Substitutions in a nanobody against an antibiotic biosynthesis monooxygenase

The surface this nanobody covers takes in a helical region, a loop and the strand that follows it. It belongs to an antibiotic biosynthesis monooxygenase from Actinomycetes. All the structures and outcomes we discuss are computed, not measured.

Target sequence: MTSKDTVAVLIEIHANAGQERQARDALLHAIQTSDKPGLVSSTEYEDLDDSGAFYAVQVWESEDAFHAHMKDAAENGMNEAIKVLREPPKTAVLRALG

Starting nanobody: EVQLVESGGGLVKPGGSLRLSCAASFFTFSKRAMAWFRQAPGKEREFVSAISRHGSTEYADSVKGRFTISRDNAKNSLYLQMNSLRAEDTAVYYCAAGYGARLYPQDHAYLVWGQGTLVTVSS

Numbering runs sequentially along each chain, not by an antibody scheme. Every residue we mention from Glu63 to Val93 is the target's, and the others are the binder's. The binder's CDR1 lies along the target's loop, while CDR3 reaches across the strand and a helix. Each variant is compared with its parent, the best design up to that point.

We begin in CDR3, where Gly100 only grazes the target's Thr91. How is binding affected by Gly100→Lys?

Prediction: Negatively, and by a wide margin. The variant cannot be placed reliably on the target, so we can only suspect that a long side chain lacks room here.

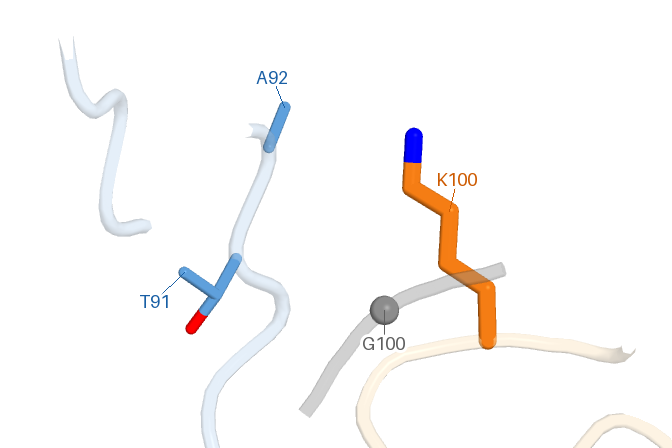
Gly100→Lys beside Thr91 and Ala92, with the old residue in gray, the new side chain in orange and target residues in blue. In every panel, a dashed line is a polar contact in that particular model; only those that persist from model to model count as bonds in the text.

In CDR1, Arg32 rests on the target's Pro88 and hydrogen-bonds to the backbone of Pro88 and Pro89. Should Arg32→Tyr be avoided?

Prediction: Yes, computed binding drops. No dependable structure emerges, but tyrosine probably cannot reproduce the way arginine donates hydrogen bonds to neighboring carbonyls.

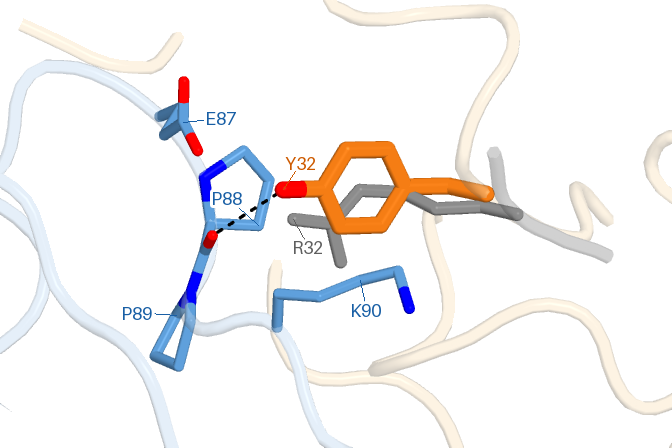
Arg32→Tyr with target residues Glu87 through Lys90.

Next door, Lys31 makes only glancing contact with the target's Lys90. What does Lys31→Tyr do to the strength of the complex?

Prediction: It strengthens the modelled complex, and this variant becomes the parent. Tyr31 packs against Lys90, plausibly replacing a meeting of like charges with a ring lying on lysine's hydrocarbon stem. Elsewhere, the binder's Tyr99 gains contact with Met70, and its Tyr104 switches a hydrogen bond from Glu63 to His67.

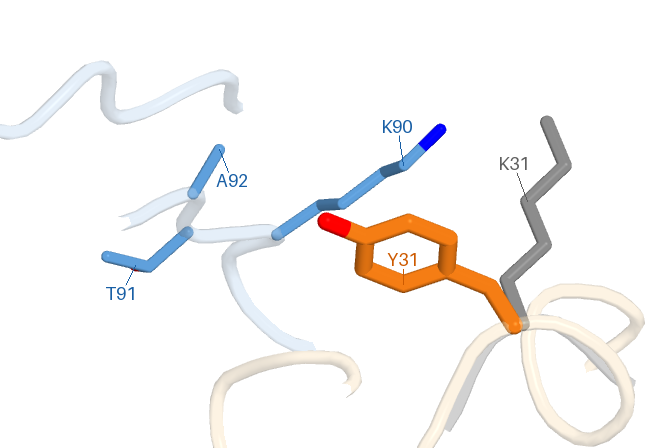
Lys31→Tyr with the target's Lys90, Thr91 and Ala92.

With Tyr31 now lying against the target's Lys90, is the Tyr31→Thr variant worse at binding than the parent?

Prediction: Yes, it is expected to be far worse. Threonine hardly reaches Lys90, presumably being too short to stand in for the ring. Tyr104 recovers its bond to Glu63, which evidently does not compensate.

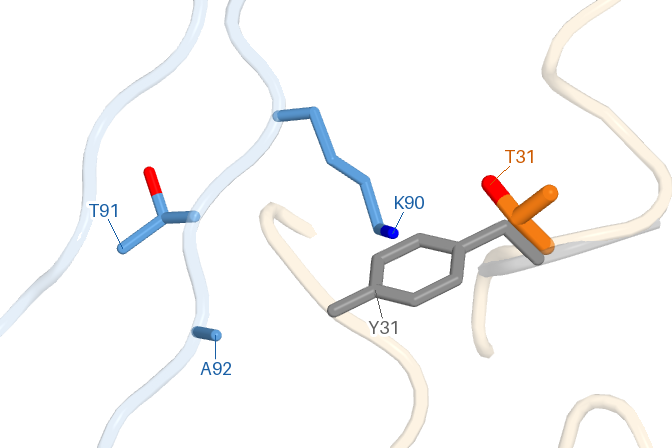
Tyr31→Thr with the target's Lys90, Thr91 and Ala92.

While Tyr31 covers Lys90, the binder's Tyr99 nestles among the target's Phe66, His67, Met70, Thr91 and Val93. It also hydrogen-bonds to His67 and pairs backbone to backbone with Thr91. What do Tyr31→Lys and Tyr99→Ser together do to affinity?

Prediction: They lower predicted affinity greatly, leaving no trustworthy pose. Removing two packed rings is the likely cause. We have already seen lysine trail tyrosine at 31, so Ser99 cannot take all the blame.

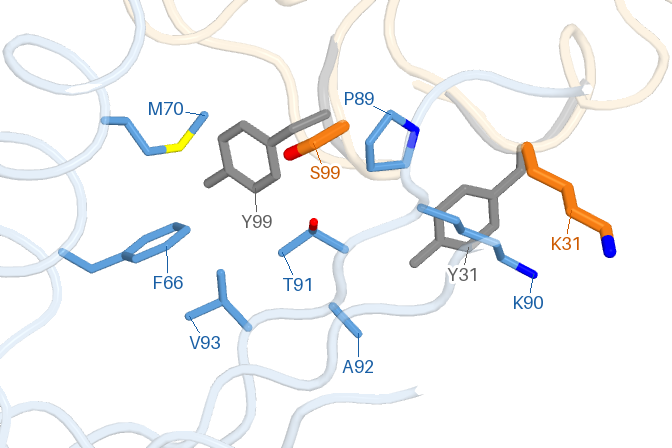
Tyr99→Ser and Tyr31→Lys laid onto the parent's pose, with target residues including Phe66, Met70, Lys90 and Thr91.

The binder's Tyr104 leans on the target's His67 and hydrogen-bonds to it. How is binding affected by Tyr104→Asp?

Prediction: Negatively. Aspartate keeps no lasting contact with the target, and Tyr99 loses its packing against His67 and Val93. The ring at 104 may both reach the helix and help seat Tyr99.

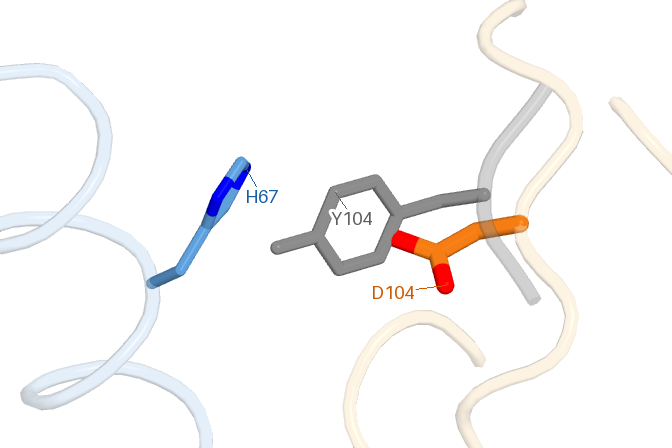
Tyr104→Asp with the target's His67.

In CDR3, Ala101 brushes the target's Thr91, and His108 lies against His67, Met70 and Lys71 on the helix. Should the pair Ala101→Pro and His108→Tyr be avoided?

Prediction: No, it boosts computed binding, and both substitutions pass into the parent. Pro101 and Tyr108 touch what their predecessors touched, while Tyr104 regains its hydrogen bond to Glu63. Proline may stiffen the loop and tyrosine may cover the helix better, but the contacts do not tell us which matters.

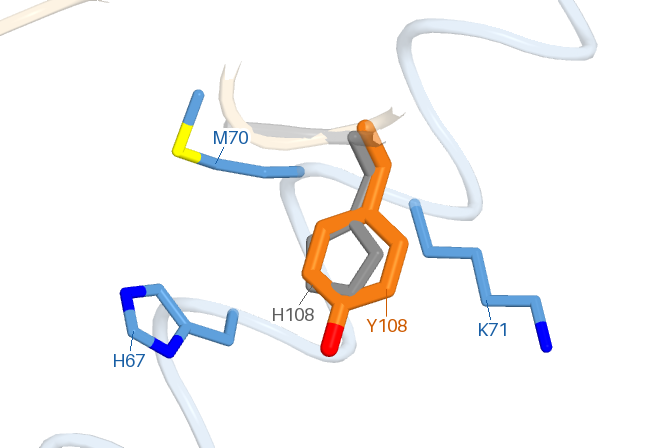
His108→Tyr with the target's His67, Met70 and Lys71.

The binder's Tyr99 spans helix and strand, and its Arg102 forms a salt bridge with the target's Glu63. What do Tyr99→Ser and Arg102→Pro do to the strength of the complex?

Prediction: They weaken the modelled complex severely. Ser99 keeps the backbone pairing, packs against Thr91 and adds a hydrogen bond to it, but gives up the helix and Val93. Pro102 has no stable contact. Lost packing and the lost salt bridge could both contribute.

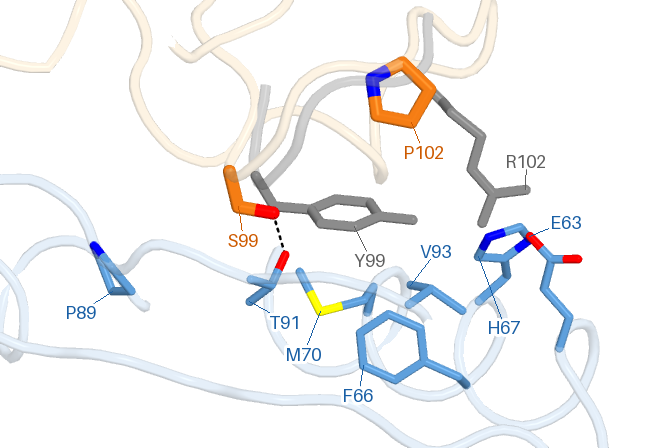
Tyr99→Ser and Arg102→Pro with target residues including Glu63, Phe66, His67 and Thr91.

In the present parent, Tyr31 packs against the target's Lys90 and Thr91 and hydrogen-bonds to the Thr91 backbone. What does Tyr31→Glu do to affinity?

Prediction: It lowers expected affinity. Glu31 still lies on Lys90 and even forms a salt bridge with it, but lets go of Thr91. A charge pair, which must compete with water, seems to be worth less here than tyrosine's fit.

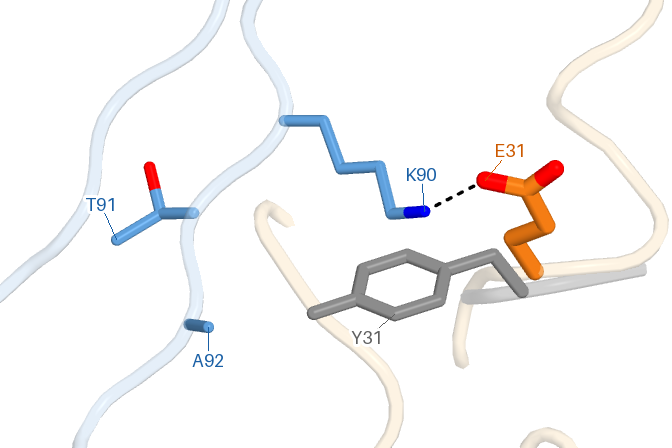
Tyr31→Glu with the target's Lys90, Thr91 and Ala92.

Take Tyr31 again, on the target's Lys90 and Thr91, along with Arg102, paired with Glu63. Is the variant carrying Tyr31→Arg and Arg102→Pro worse at binding than the parent?

Prediction: Yes, it is predicted to be much worse. Without a reliable pose, we can only infer a cost from placing positive charge near Lys90, removing the salt bridge, or both.

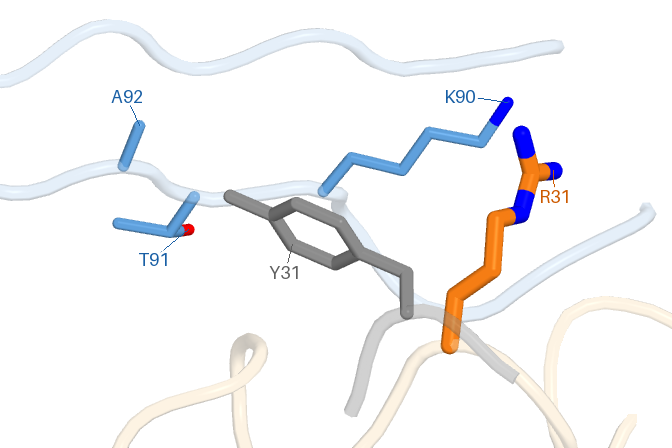
Tyr31→Arg with the target's Lys90, Thr91 and Ala92.

At the end of CDR3, Val112 sits against the target's Pro88. How is binding affected by Val112→Met?

Prediction: Negatively. Methionine still touches Pro88, but the binder's framework residue Val2 loses contact with the target's Ile82. Perhaps the longer side chain crowds its neighbor.

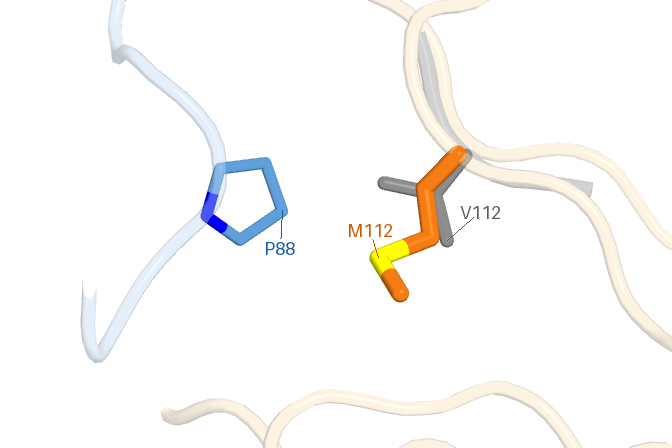
Val112→Met with the target's Pro88.

On the target's helix, the binder's Arg102 pairs with Glu63 and its Tyr108 covers His67, Met70 and Lys71. Should the combination of Arg102→Asp and Tyr108→Glu be avoided?

Prediction: Yes, computed binding drops steeply, and no convincing pose is found. Asp102 would probably repel Glu63, and Glu108 offers no ring for packing, though we cannot separate the two effects.

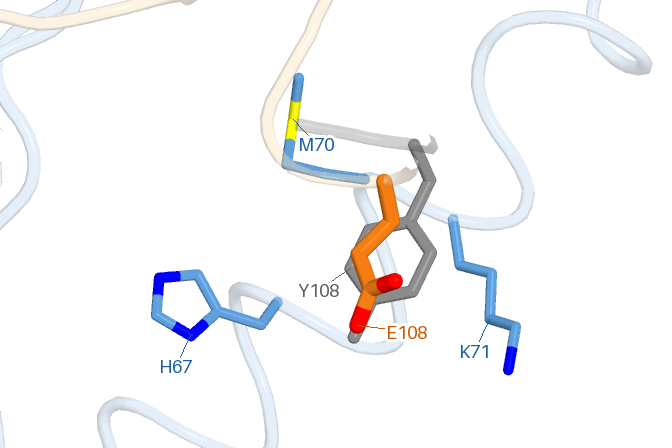
Tyr108→Glu with the target's His67, Met70 and Lys71.

Recall that Arg32 hydrogen-bonds to the target's backbone at both Pro88 and Pro89. What does Arg32→Lys do to the strength of the complex?

Prediction: It greatly weakens the modelled complex. Lysine packs against Pro88 and keeps the bond to Pro89, but loses the bond to Pro88. Charge alone apparently cannot replace arginine's forked guanidinium group.

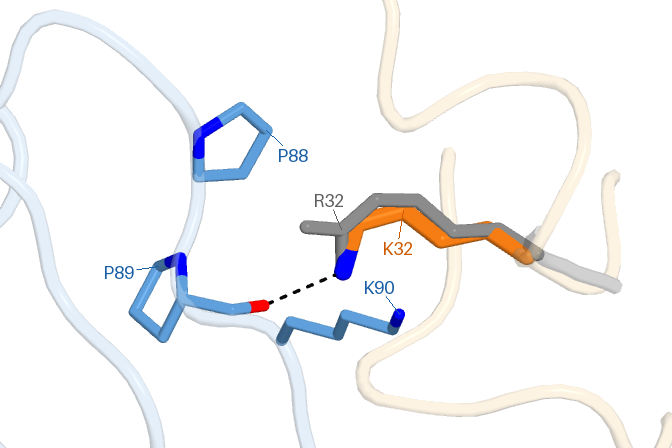
Arg32→Lys with the target's Pro88, Pro89 and Lys90.

Gly100 still has only a faint contact with the target's Thr91. What does Gly100→Tyr do to affinity?

Prediction: It lowers predicted affinity sharply. Tyr100 hydrogen-bonds to His67 and packs against Thr91 and Val93, and the binder's Leu111 picks up Pro88. But Tyr99, while gaining Met78, loses its packing against Phe66 and Thr91 and its bond to His67. The new ring seems to displace Tyr99, again suggesting little room at 100.

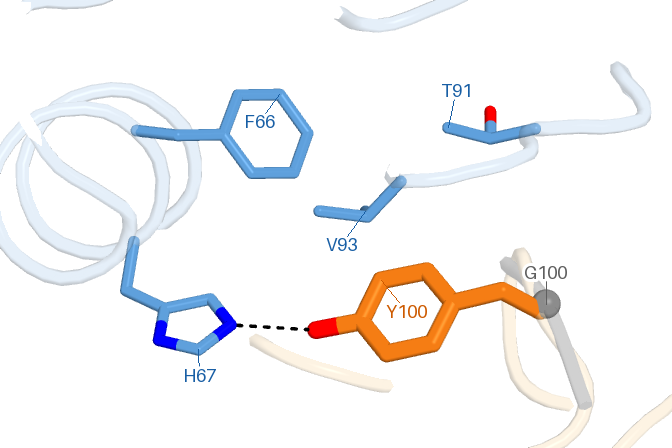
Gly100→Tyr with the target's Phe66, His67, Thr91 and Val93.

Return to Tyr31, which engages both Lys90 and Thr91 on the target's strand. Is the Tyr31→Val variant worse at binding than the parent?

Prediction: Yes, it is expected to be worse. Valine retains only the packing against Lys90, so a small hydrophobic side chain appears to do just part of the job.

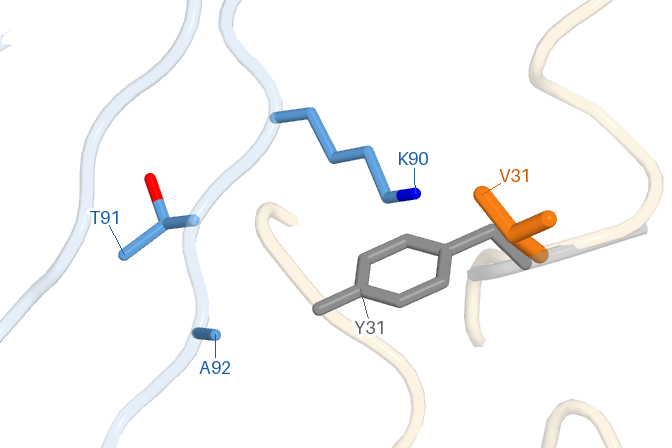
Tyr31→Val with the target's Lys90, Thr91 and Ala92.

Arg32 offers the target's loop both packing at Pro88 and hydrogen bonds to its backbone. How is binding affected by Arg32→Met?

Prediction: Negatively. Methionine preserves the packing, but its side chain cannot donate hydrogen bonds, which likely accounts for the decline.

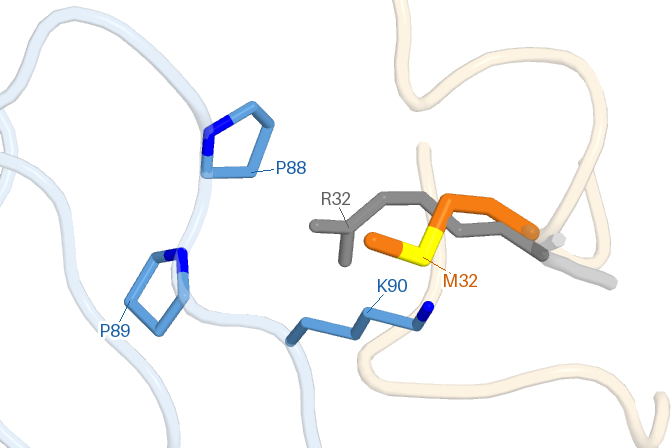
Arg32→Met with the target's Pro88, Pro89 and Lys90.

In CDR3, Ala109 just skims the target's Met70. Should Ala109→Leu be avoided?

Prediction: No, it boosts computed binding, and this variant becomes the parent. Leu109 packs against His67 and Met70, while Tyr108 gives up its contact with His67. The larger nonpolar side chain probably fills space along the helix that alanine leaves open.

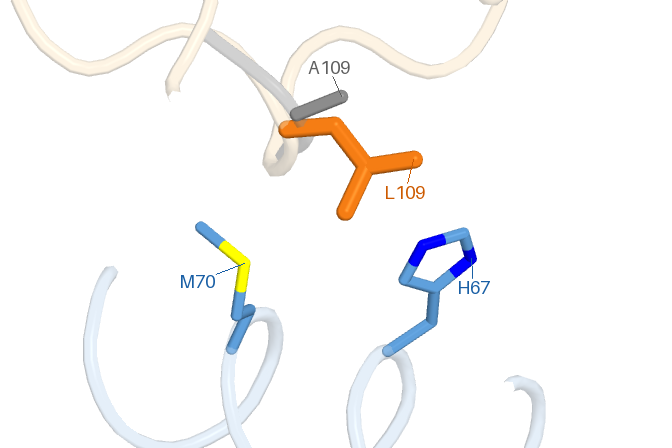
Ala109→Leu with the target's His67 and Met70.

Leu109 now lies on the target's His67 and Met70, and Tyr31 on Lys90 and Thr91. What do Tyr31→Phe and Leu109→Glu do to the strength of the complex?

Prediction: They weaken the modelled complex. Phe31, lacking the hydroxyl, holds Lys90 but not Thr91. Glu109 touches and hydrogen-bonds to His67 but leaves Met70, and Tyr99 loses its contacts with His67 and Val93. Either substitution, or both, could be responsible.

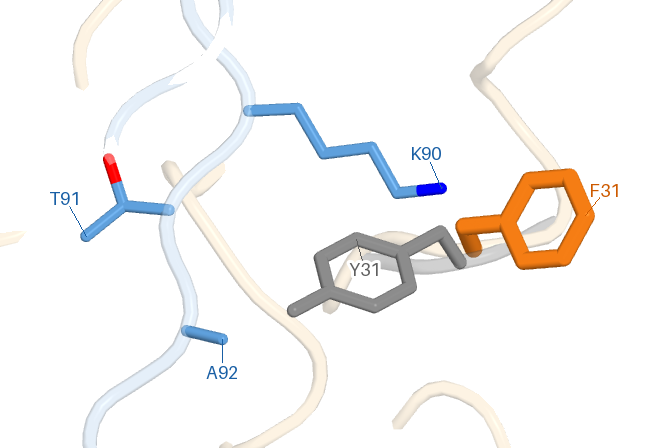
Tyr31→Phe with the target's Lys90, Thr91 and Ala92.

Arg32 continues to rest on Pro88 and bond to the backbone of the target's loop. What does Arg32→Leu do to affinity?

Prediction: It lowers expected affinity a great deal. Leucine keeps only the Pro88 packing. Val2 gains contact with the target's Arg86, but Tyr99 loses its backbone pairing with Thr91, suggesting that the binder shifts. The contacts do not fully explain why leucine and lysine cost more than methionine.

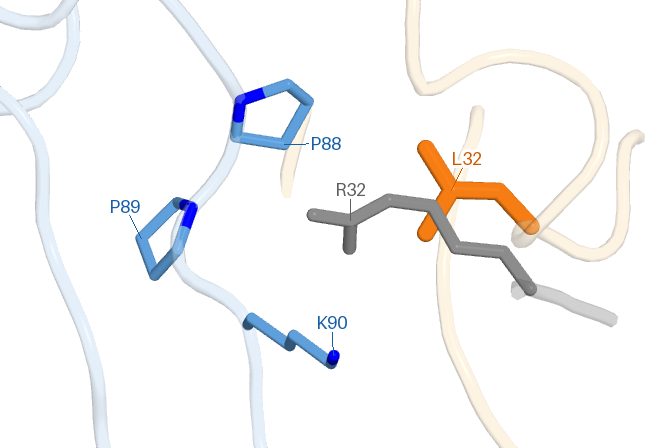
Arg32→Leu with the target's Pro88, Pro89 and Lys90.

The best design of the series therefore carries Lys31→Tyr, Ala101→Pro, His108→Tyr and Ala109→Leu. It is predicted to bind far better than the starting nanobody, and its interface is modelled with confidence.

Final sequence: EVQLVESGGGLVKPGGSLRLSCAASFFTFSYRAMAWFRQAPGKEREFVSAISRHGSTEYADSVKGRFTISRDNAKNSLYLQMNSLRAEDTAVYYCAAGYGPRLYPQDYLYLVWGQGTLVTVSS

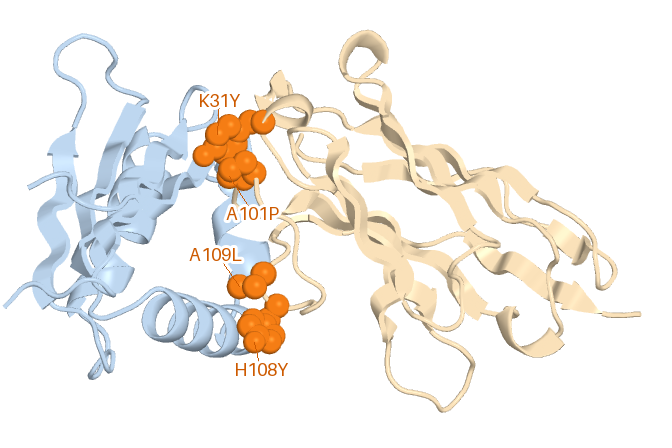
The whole final complex, with the target in pale blue, the binder in pale orange and side chains that differ from the start as orange spheres.

So what does this target want from a binder? Along its loop, the predictions favor arginine at binder position 32, bonding to the backbone of Pro88 and Pro89, and a compact valine at 112. The binder's Val2, Phe26, Phe27, Thr28 and Leu111 also contact this loop, though no variant tests them. Along the strand, the predictions favor tyrosine at 31, with a ring for Lys90 and a hydroxyl for the Thr91 backbone.

Between strand and helix, they favor Tyr99 with glycine beside it at 100. On the helix, they favor Arg102 opposite Glu63, Tyr104 against His67 and a nonpolar Leu109 on His67 and Met70. Pro101 and Tyr108 are supported only as a pair, and the case for Tyr99 and Arg102 rests on their contacts and on double substitutions.

The predictions count against bulk at 100, methionine at 112, small or charged residues at 31, and every replacement tried at 32. They also disfavor each variant that brings an acidic side chain to the helix. In these models, a new contact is no bargain if it costs the ones already holding the interface together.